# Substitutions in a minibinder against a SpoU-type methyltransferase

The target is a tRNA/rRNA methyltransferase SpoU type domain-containing protein from Bacteria candidate phyla, possibly a single domain of it.

Target sequence: MRFIVILDNLRSAHNVGSIFRTADALGCEKIYLCGTTPTPSGASLSVTLKAGRELVKTALGAEKNIPWEYKKRISDPLKFLKKQNFQIIALEQDKNAIDIRRLKVKASGKIALVLGYEVKGVSKSVLKQCDKITEIPMFGKKESLNVAVAFGIVGYWIKLSERKE

Starting binder: DLEELRKKIEEKFEEYKKMFEEEVKEKGNLSKKEIENLIDKYIEDFIFEVYKENDMDEEEAEMFLEILFKRISELRRKYL

Modelled complex:
């Protein structure tokens, strides 16, 4: 399985660093850092060098193990990955979302997982560019998981399909 | 050994929950946002450790997710 992560307008350097650490453990191929998302170098639309340092501290070296690329607009990596036959899956609570436990992916598949802004999630325009939407069902009606925690759950589930073949 | 793994995962969660609760007590006067951030930190570390230490099949992973969803909800309800 080829597994790529796309971070769209994340705001917390801590969350991004945690995602790098988990992605490294999962054998993620590459991370796209889009828009306002903090980067290890600190070079993005609204990110300081301080945010870059906090990210690196949290990632515990994972940012050196996983290729990453900054893109001002998420549409660029989405268009590229669609041309490469990646299935684009958004992680978002939505009425059309598939419960993660029912999400089926092929072990030999090409998967790109989109994670969005901690407050507003993944925009409707981005969701329209995704092939599937998946969600983590919660027992509490108003509860939502931190994006790095949610990635740990969904990423692990997707990588399980690799082990079945 | 599904039941043995369940016990192992539940015990590990209690260890992380205890560490979380001790840090909340030690720091004192944390805001709800600070508590939420701390819950997320300990849950993330717990998930990472379960991955690192266990080679779970699909049935075992479904059990782990069931435990995880229930325990996260309980912890958040108690402190948030």
């Amino acid at each position: 399985m080829r597994f790529i992560v796309i971070l769209d307008n994340l705001r917390s350097a801590h969350n991004v660093g945690s995602i790098f650490r988990t992605a490294d453990a999962l054998g993620c191929e590459k991370i796209y850092l889009c828009g306002t998302t903090p980067t290890p170098s600190g070079a993005s639309l609204s990110v300081t060098l301080k945010a870059g340092r906090e990210l690196v501290k949290t990632a515990l070296g994972a940012e050196k193990n996983i290729p990453w690329e900054y893109k001002k607009r998420i549409s660029d990596p989405l268009k590229f990955l669609k041309k490469q036959n990646f299935q684009i899956i958004a992680l978002e609570q939505d009425k059309n979302a598939i419960d993660i436990r029912r999400l089926k992916v092929k072990a030999s598949g090409k998967i790109a997982l989109v994670l969005g802004y901690e407050v507003k999630g993944v925009s409707k325009s981005v969701l329209k560019q995704c092939d599937k939407i998946t969600e983590i069902p919660m027992f509490g009606k108003k509860e939502s998981l931190n994006v790095a925690v949610a990635f740990g759950i969904v990423g692990y589930w997707i990588k399980l399909s690799e082990r079945k073949e | 050994d599904l039941e043995e793994l369940r016990k192992k995962i539940e015990e590990k969660f209690e260890e992380y929950k205890k560490m979380f609760e001790e840090e909340v007590k030690e720091k004192g006067n944390l805001s709800k946002k600070e508590i939420e951030n701390l819950i997320d930190k300990y849950i993330e570390d717990f998930i990472f450790e379960v991955y690192k230490e266990n080679d779970m099949d699909e049935e075992e992973a479904e059990m782990f997710l069931e435990i995880l969803f229930k325990r996260i909800s309980e912890l958040r309800r108690k402190y948030l």

All structures and binding effects here were computed rather than measured, and they may be mistaken.

## Round 1: L65W

L65W enlarged a leucine in the binder's third helix, whose contacts were unknown because the starting design could not be placed reliably on the target. With L65W in place, predicted binding fell. The variant's placement was also uncertain, so no contact explained the drop.

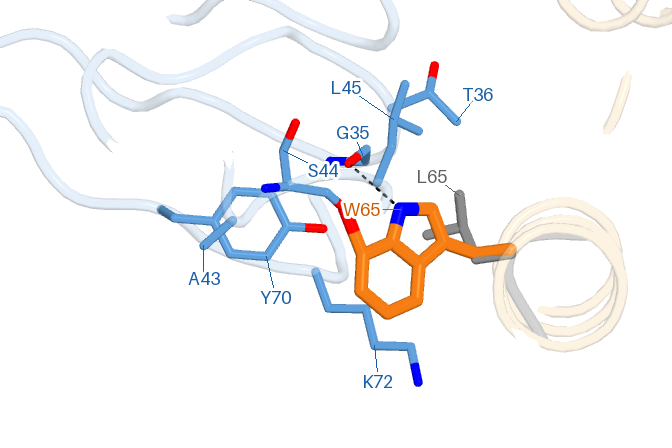
L65W near target T36, L45 and Y70, with the old binder laid onto the new pose, the old side chain gray, the new one orange and target residues blue. Throughout, dashed lines are the polar contacts of just the one model drawn; the discussion ignores those that don't recur across predictions.

## Round 2: A61R

A61R lengthened a helix 3 alanine, which likewise had no known partners. As a result of A61R, predicted affinity increased, and the substitution entered the baseline. The binder now had a defined position, with R61 against target W157 and L160. Arginine's long hydrocarbon stem probably covered these hydrophobic residues well enough to outweigh repulsion from the target's nearby K164.

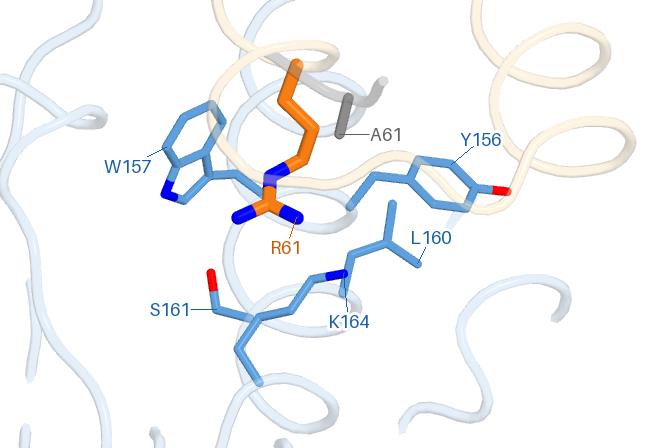
A61R with target W157, L160 and K164.

## Round 3: D40E

D40E added one carbon to a helix 2 aspartate that rested against target N146 and V149. Relative to the baseline, D40E was expected to bind far worse. The model no longer settled on a placement. Since the charge was unchanged, the site probably needed aspartate's shorter reach.

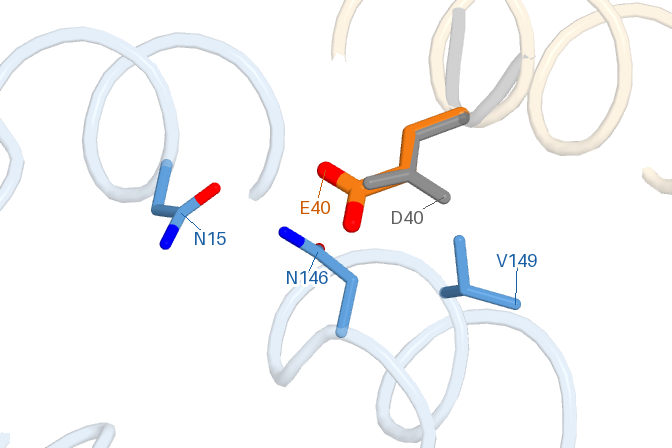
D40E laid onto the earlier pose, with target N146 and V149.

## Round 4: F69L

F69L shrank a helix 3 residue that contacted target I136, F139 and L145. When F69L was introduced, modelled binding improved, and the baseline now carried A61R and F69L. L69 kept I136 and F139 but exchanged L145 for P137, which binder L65 also reached. The smaller hydrophobic side chain may have let the helix sit more snugly against this loop.

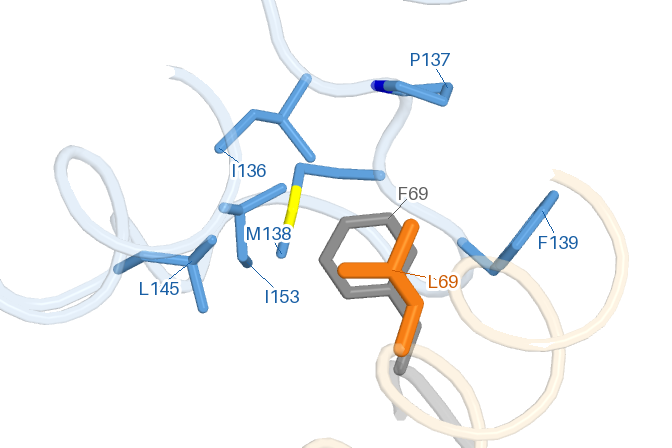
F69L with target I136, P137, F139 and L145.

## Round 5: E58D

E58D shortened a binder glutamate that grazed target R101 and K104. With E58D in place, predicted binding stayed level, and the baseline was kept. D58 formed a salt bridge with target K164, and binder R61 hydrogen-bonded to the backbone of target W157. Such polar contacts compete with water, which may be why they added little.

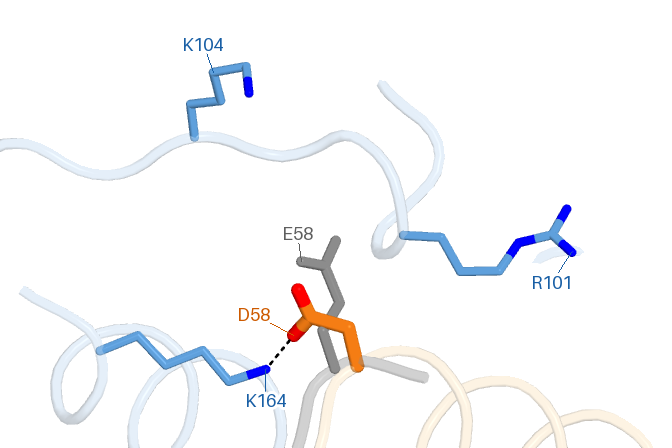
E58D with target R101, K104 and K164.

## Round 6: Y51A

Y51A removed a helix 2 ring that lay against target Y156 and L160. After Y51A, computed affinity held, and the baseline was unchanged. A51 still touched Y156 but lost L160, while binder R61 gained target S161. The ring seemed dispensable, perhaps because R61 also covered L160.

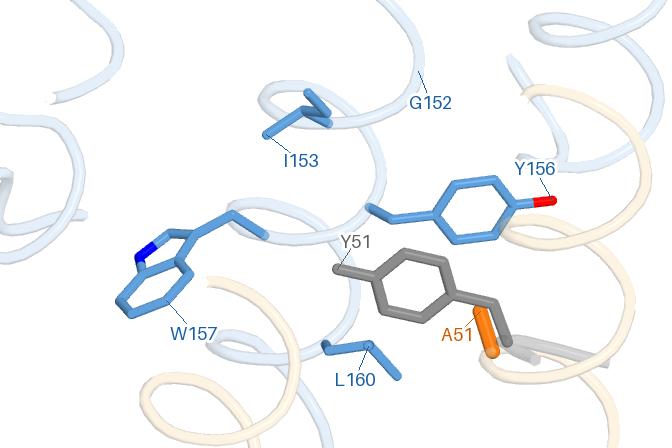
Y51A with target Y156 and L160.

## Round 7: R76L

R76L replaced a helix 3 arginine that only brushed target E143. Compared with the baseline, R76L was predicted to bind much worse. The variant had no dependable placement. Losing a positive charge near E143 may have mattered, though so faint a contact hardly explained the size of the drop.

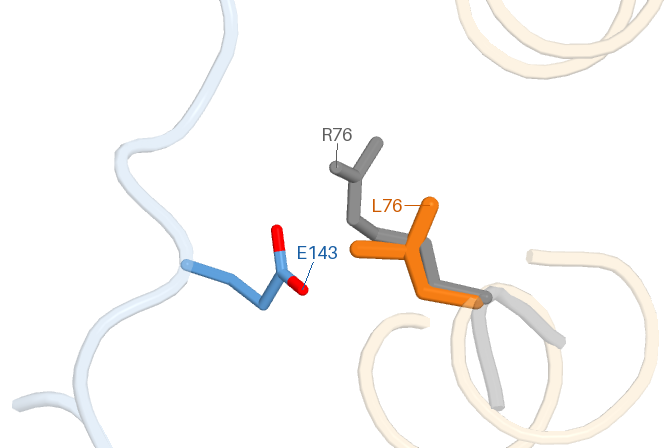
R76L laid onto the earlier pose, with target E143.

## Round 8: S73Q

S73Q extended a helix 3 serine in slight contact with target F139. When S73Q was introduced, predicted binding was essentially unchanged, and serine stayed. Q73 skimmed target M138, F139, G140 and E143, apparently too lightly to matter.

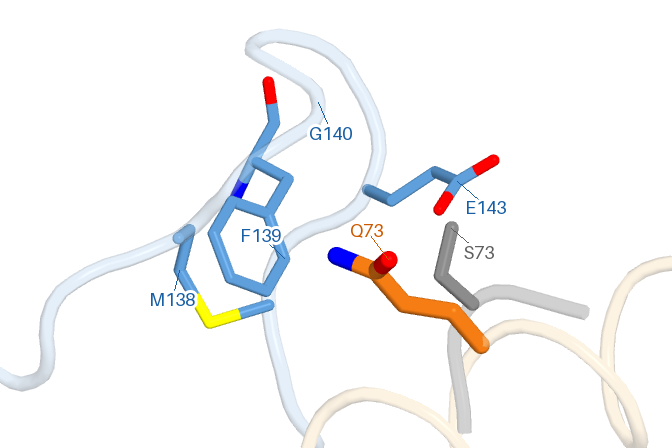
S73Q with target M138, F139, G140 and E143.

## Round 9: L65F

L65F put a ring on helix 3 where leucine nestled among target R101, P137 and W157. With L65F in place, predicted binding fell sharply. F65 kept R101 and P137 and gained I100 and I153, but lost W157. Together with L65W, this suggested that a rigid ring suited the site less well than a branched chain.

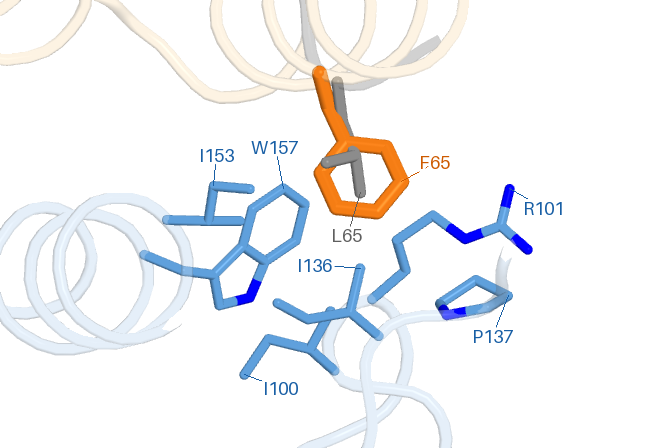
L65F with target I100, R101, P137, I153 and W157.

## Round 10: L68F

L68F enlarged a helix 3 leucine that leaned on target I153. As a result of L68F, modelled affinity decreased. F68 added target L145 and binder I47 reached I153, but binder L65 lost target W157. The extra bulk may have disturbed the neighbouring fit.

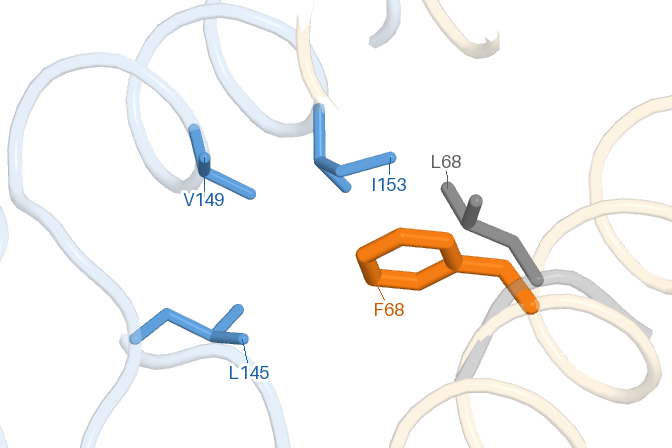
L68F with target L145 and I153.

## Round 11: L68Y

L68Y swapped the same leucine, beside target I153, for tyrosine. Relative to the baseline, L68Y was expected to bind far worse. Its position on the target became uncertain. Tyrosine probably compounded phenylalanine's bulk by bringing a hydroxyl into hydrophobic surroundings.

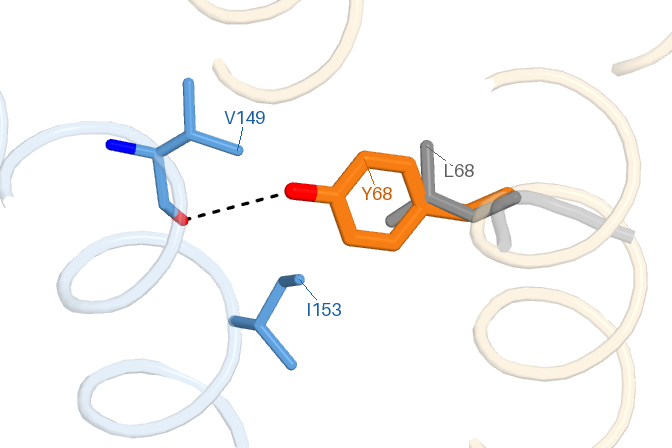
L68Y with target V149 and I153.

## Round 12: Y51F

Y51F took the hydroxyl off the binder tyrosine contacting target Y156 and L160. When Y51F was introduced, computed binding was about the same, and tyrosine stayed. F51 kept both contacts. As with alanine, the position appeared tolerant.

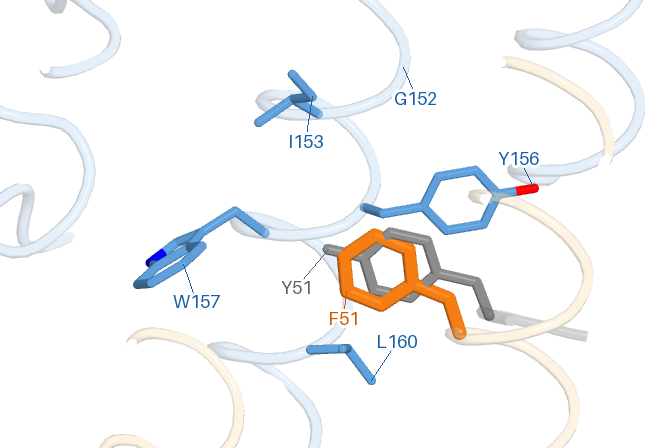
Y51F with target Y156 and L160.

## Round 13: L65Y

L65Y placed tyrosine at the binder position touching target R101, P137 and W157. With L65Y in place, predicted binding dropped steeply. No reliable arrangement emerged. All three aromatics had now fared worse than leucine, pointing to a constraint on size or shape.

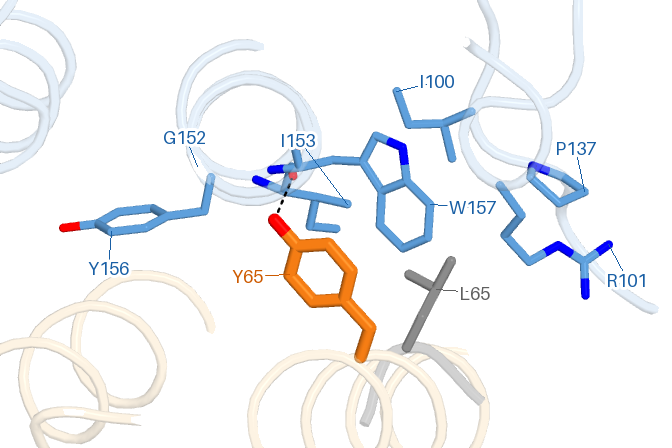
L65Y with target R101, P137 and W157.

## Round 14: D45N

D45N neutralized a helix 2 aspartate that formed a salt bridge with target R21. Following D45N, predicted affinity held, and the baseline stood. N45 made no persistent target contact, so the bridge had probably contributed little.

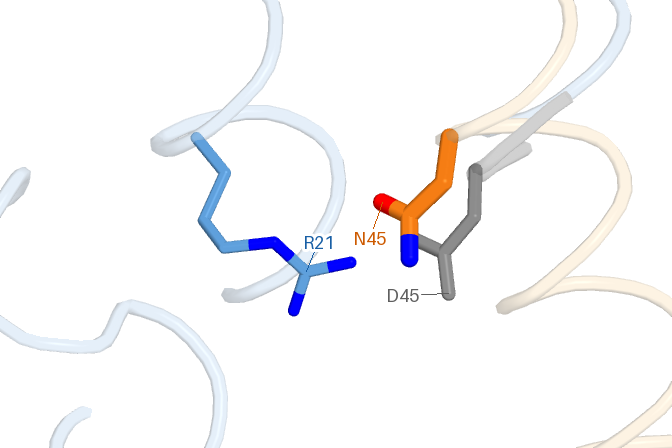
D45N with target R21.

## Round 15: E66K

E66K reversed the charge of a helix 3 residue that grazed target R101. Against the baseline, E66K was expected to bind about equally, and it was not adopted. K66 touched R101 just as lightly, probably too peripherally for charge to count.

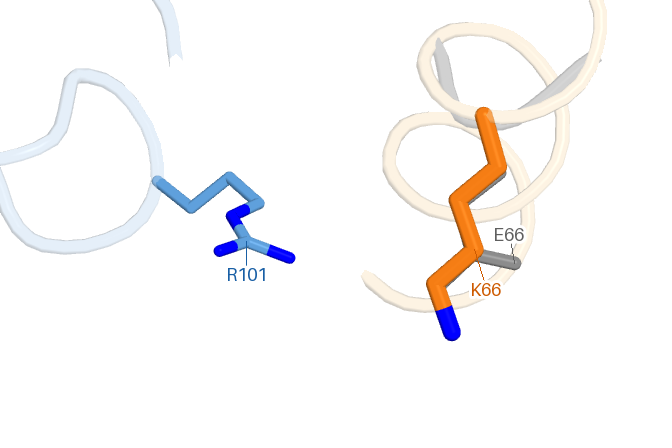
E66K with target R101.

## Round 16: R76Y

R76Y substituted tyrosine for the binder arginine at the edge of target E143. When R76Y was introduced, modelled binding weakened. Y76 merely brushed target L145, while binder E62, L65 and I72 lost target R101, P137 and L145, respectively. Both uncharged replacements had cost predicted binding, so arginine's charge may have helped align helix 3.

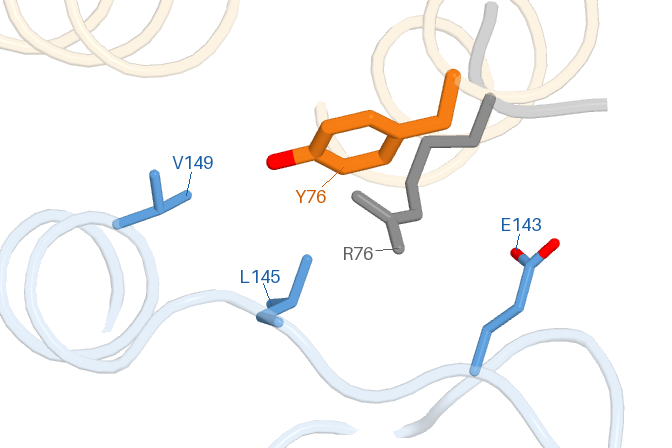
R76Y with target E143 and L145.

## Round 17: I47Y

I47Y enlarged a helix 2 isoleucine resting on target Y156. With I47Y in place, predicted binding fell. Y47 kept Y156 and added target G152, and binder F48 gained target T22. These gains did not explain the decline, though the ring may have crowded the target helix at G152.

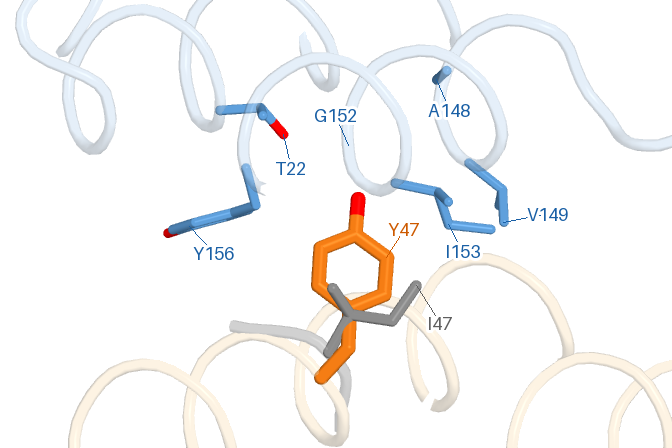
I47Y with target G152 and Y156.

## Round 18: E44L

E44L replaced a helix 2 glutamate that hydrogen-bonded to target S18, formed a salt bridge with R21 and touched V149. As a result of E44L, predicted affinity increased, and the substitution joined the baseline. L44 gave up both polar contacts and lay against target A148 and V149. Covering this hydrophobic patch probably paid better than holding a charge partly away from water.

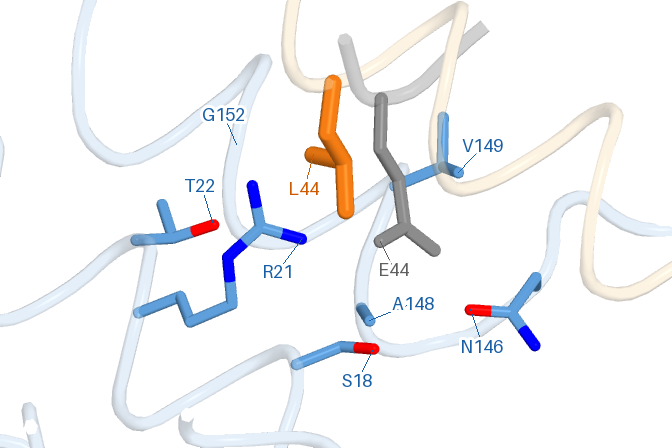
E44L with target S18, R21, A148 and V149.

## What this target wants from a binder

The best design combined E44L, A61R and F69L. It was predicted to bind far better than the start, with a confidently modelled interface.

Final binder: DLEELRKKIEEKFEEYKKMFEEEVKEKGNLSKKEIENLIDKYILDFIFEVYKENDMDEEEREMFLEILLKRISELRRKYL

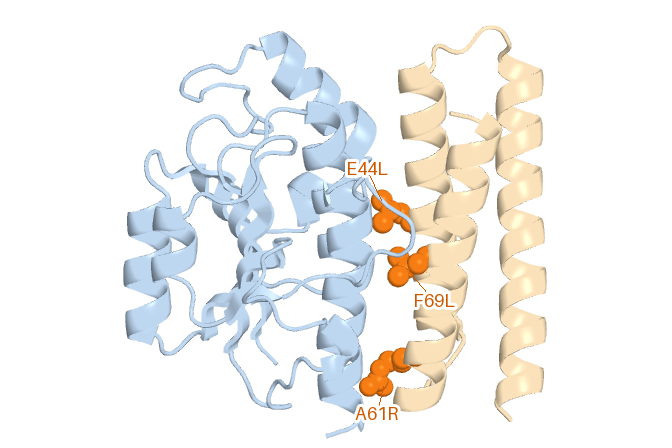
The final complex, with the target pale blue, the binder pale orange and side chains that differ from the start as orange spheres.

The predictions favor two binder helices covering a mostly hydrophobic surface with medium-sized aliphatic side chains. On helix 2, that means L44 against target A148 and V149, and I47 against Y156. On helix 3, it means L65 against target R101, P137 and W157, L68 against I153, and L69 against I136 and P137.

Among charged binder residues, they favor the short D40, which hydrogen-bonds to target N146, the long R61 across target W157 and L160, and R76 near target E143, although its role is unclear. Binder N37, F48, E62 and I72 also contact the target but were never varied. Positions 45, 51, 58, 66 and 73 tolerated the substitutions tried.

The predictions argue against aromatic rings at binder positions 47, 65, 68 and 69, glutamate at 40 or 44, and leucine or tyrosine at 76. On this surface, a close hydrophobic fit appears to count for more than extra bulk or an additional salt bridge.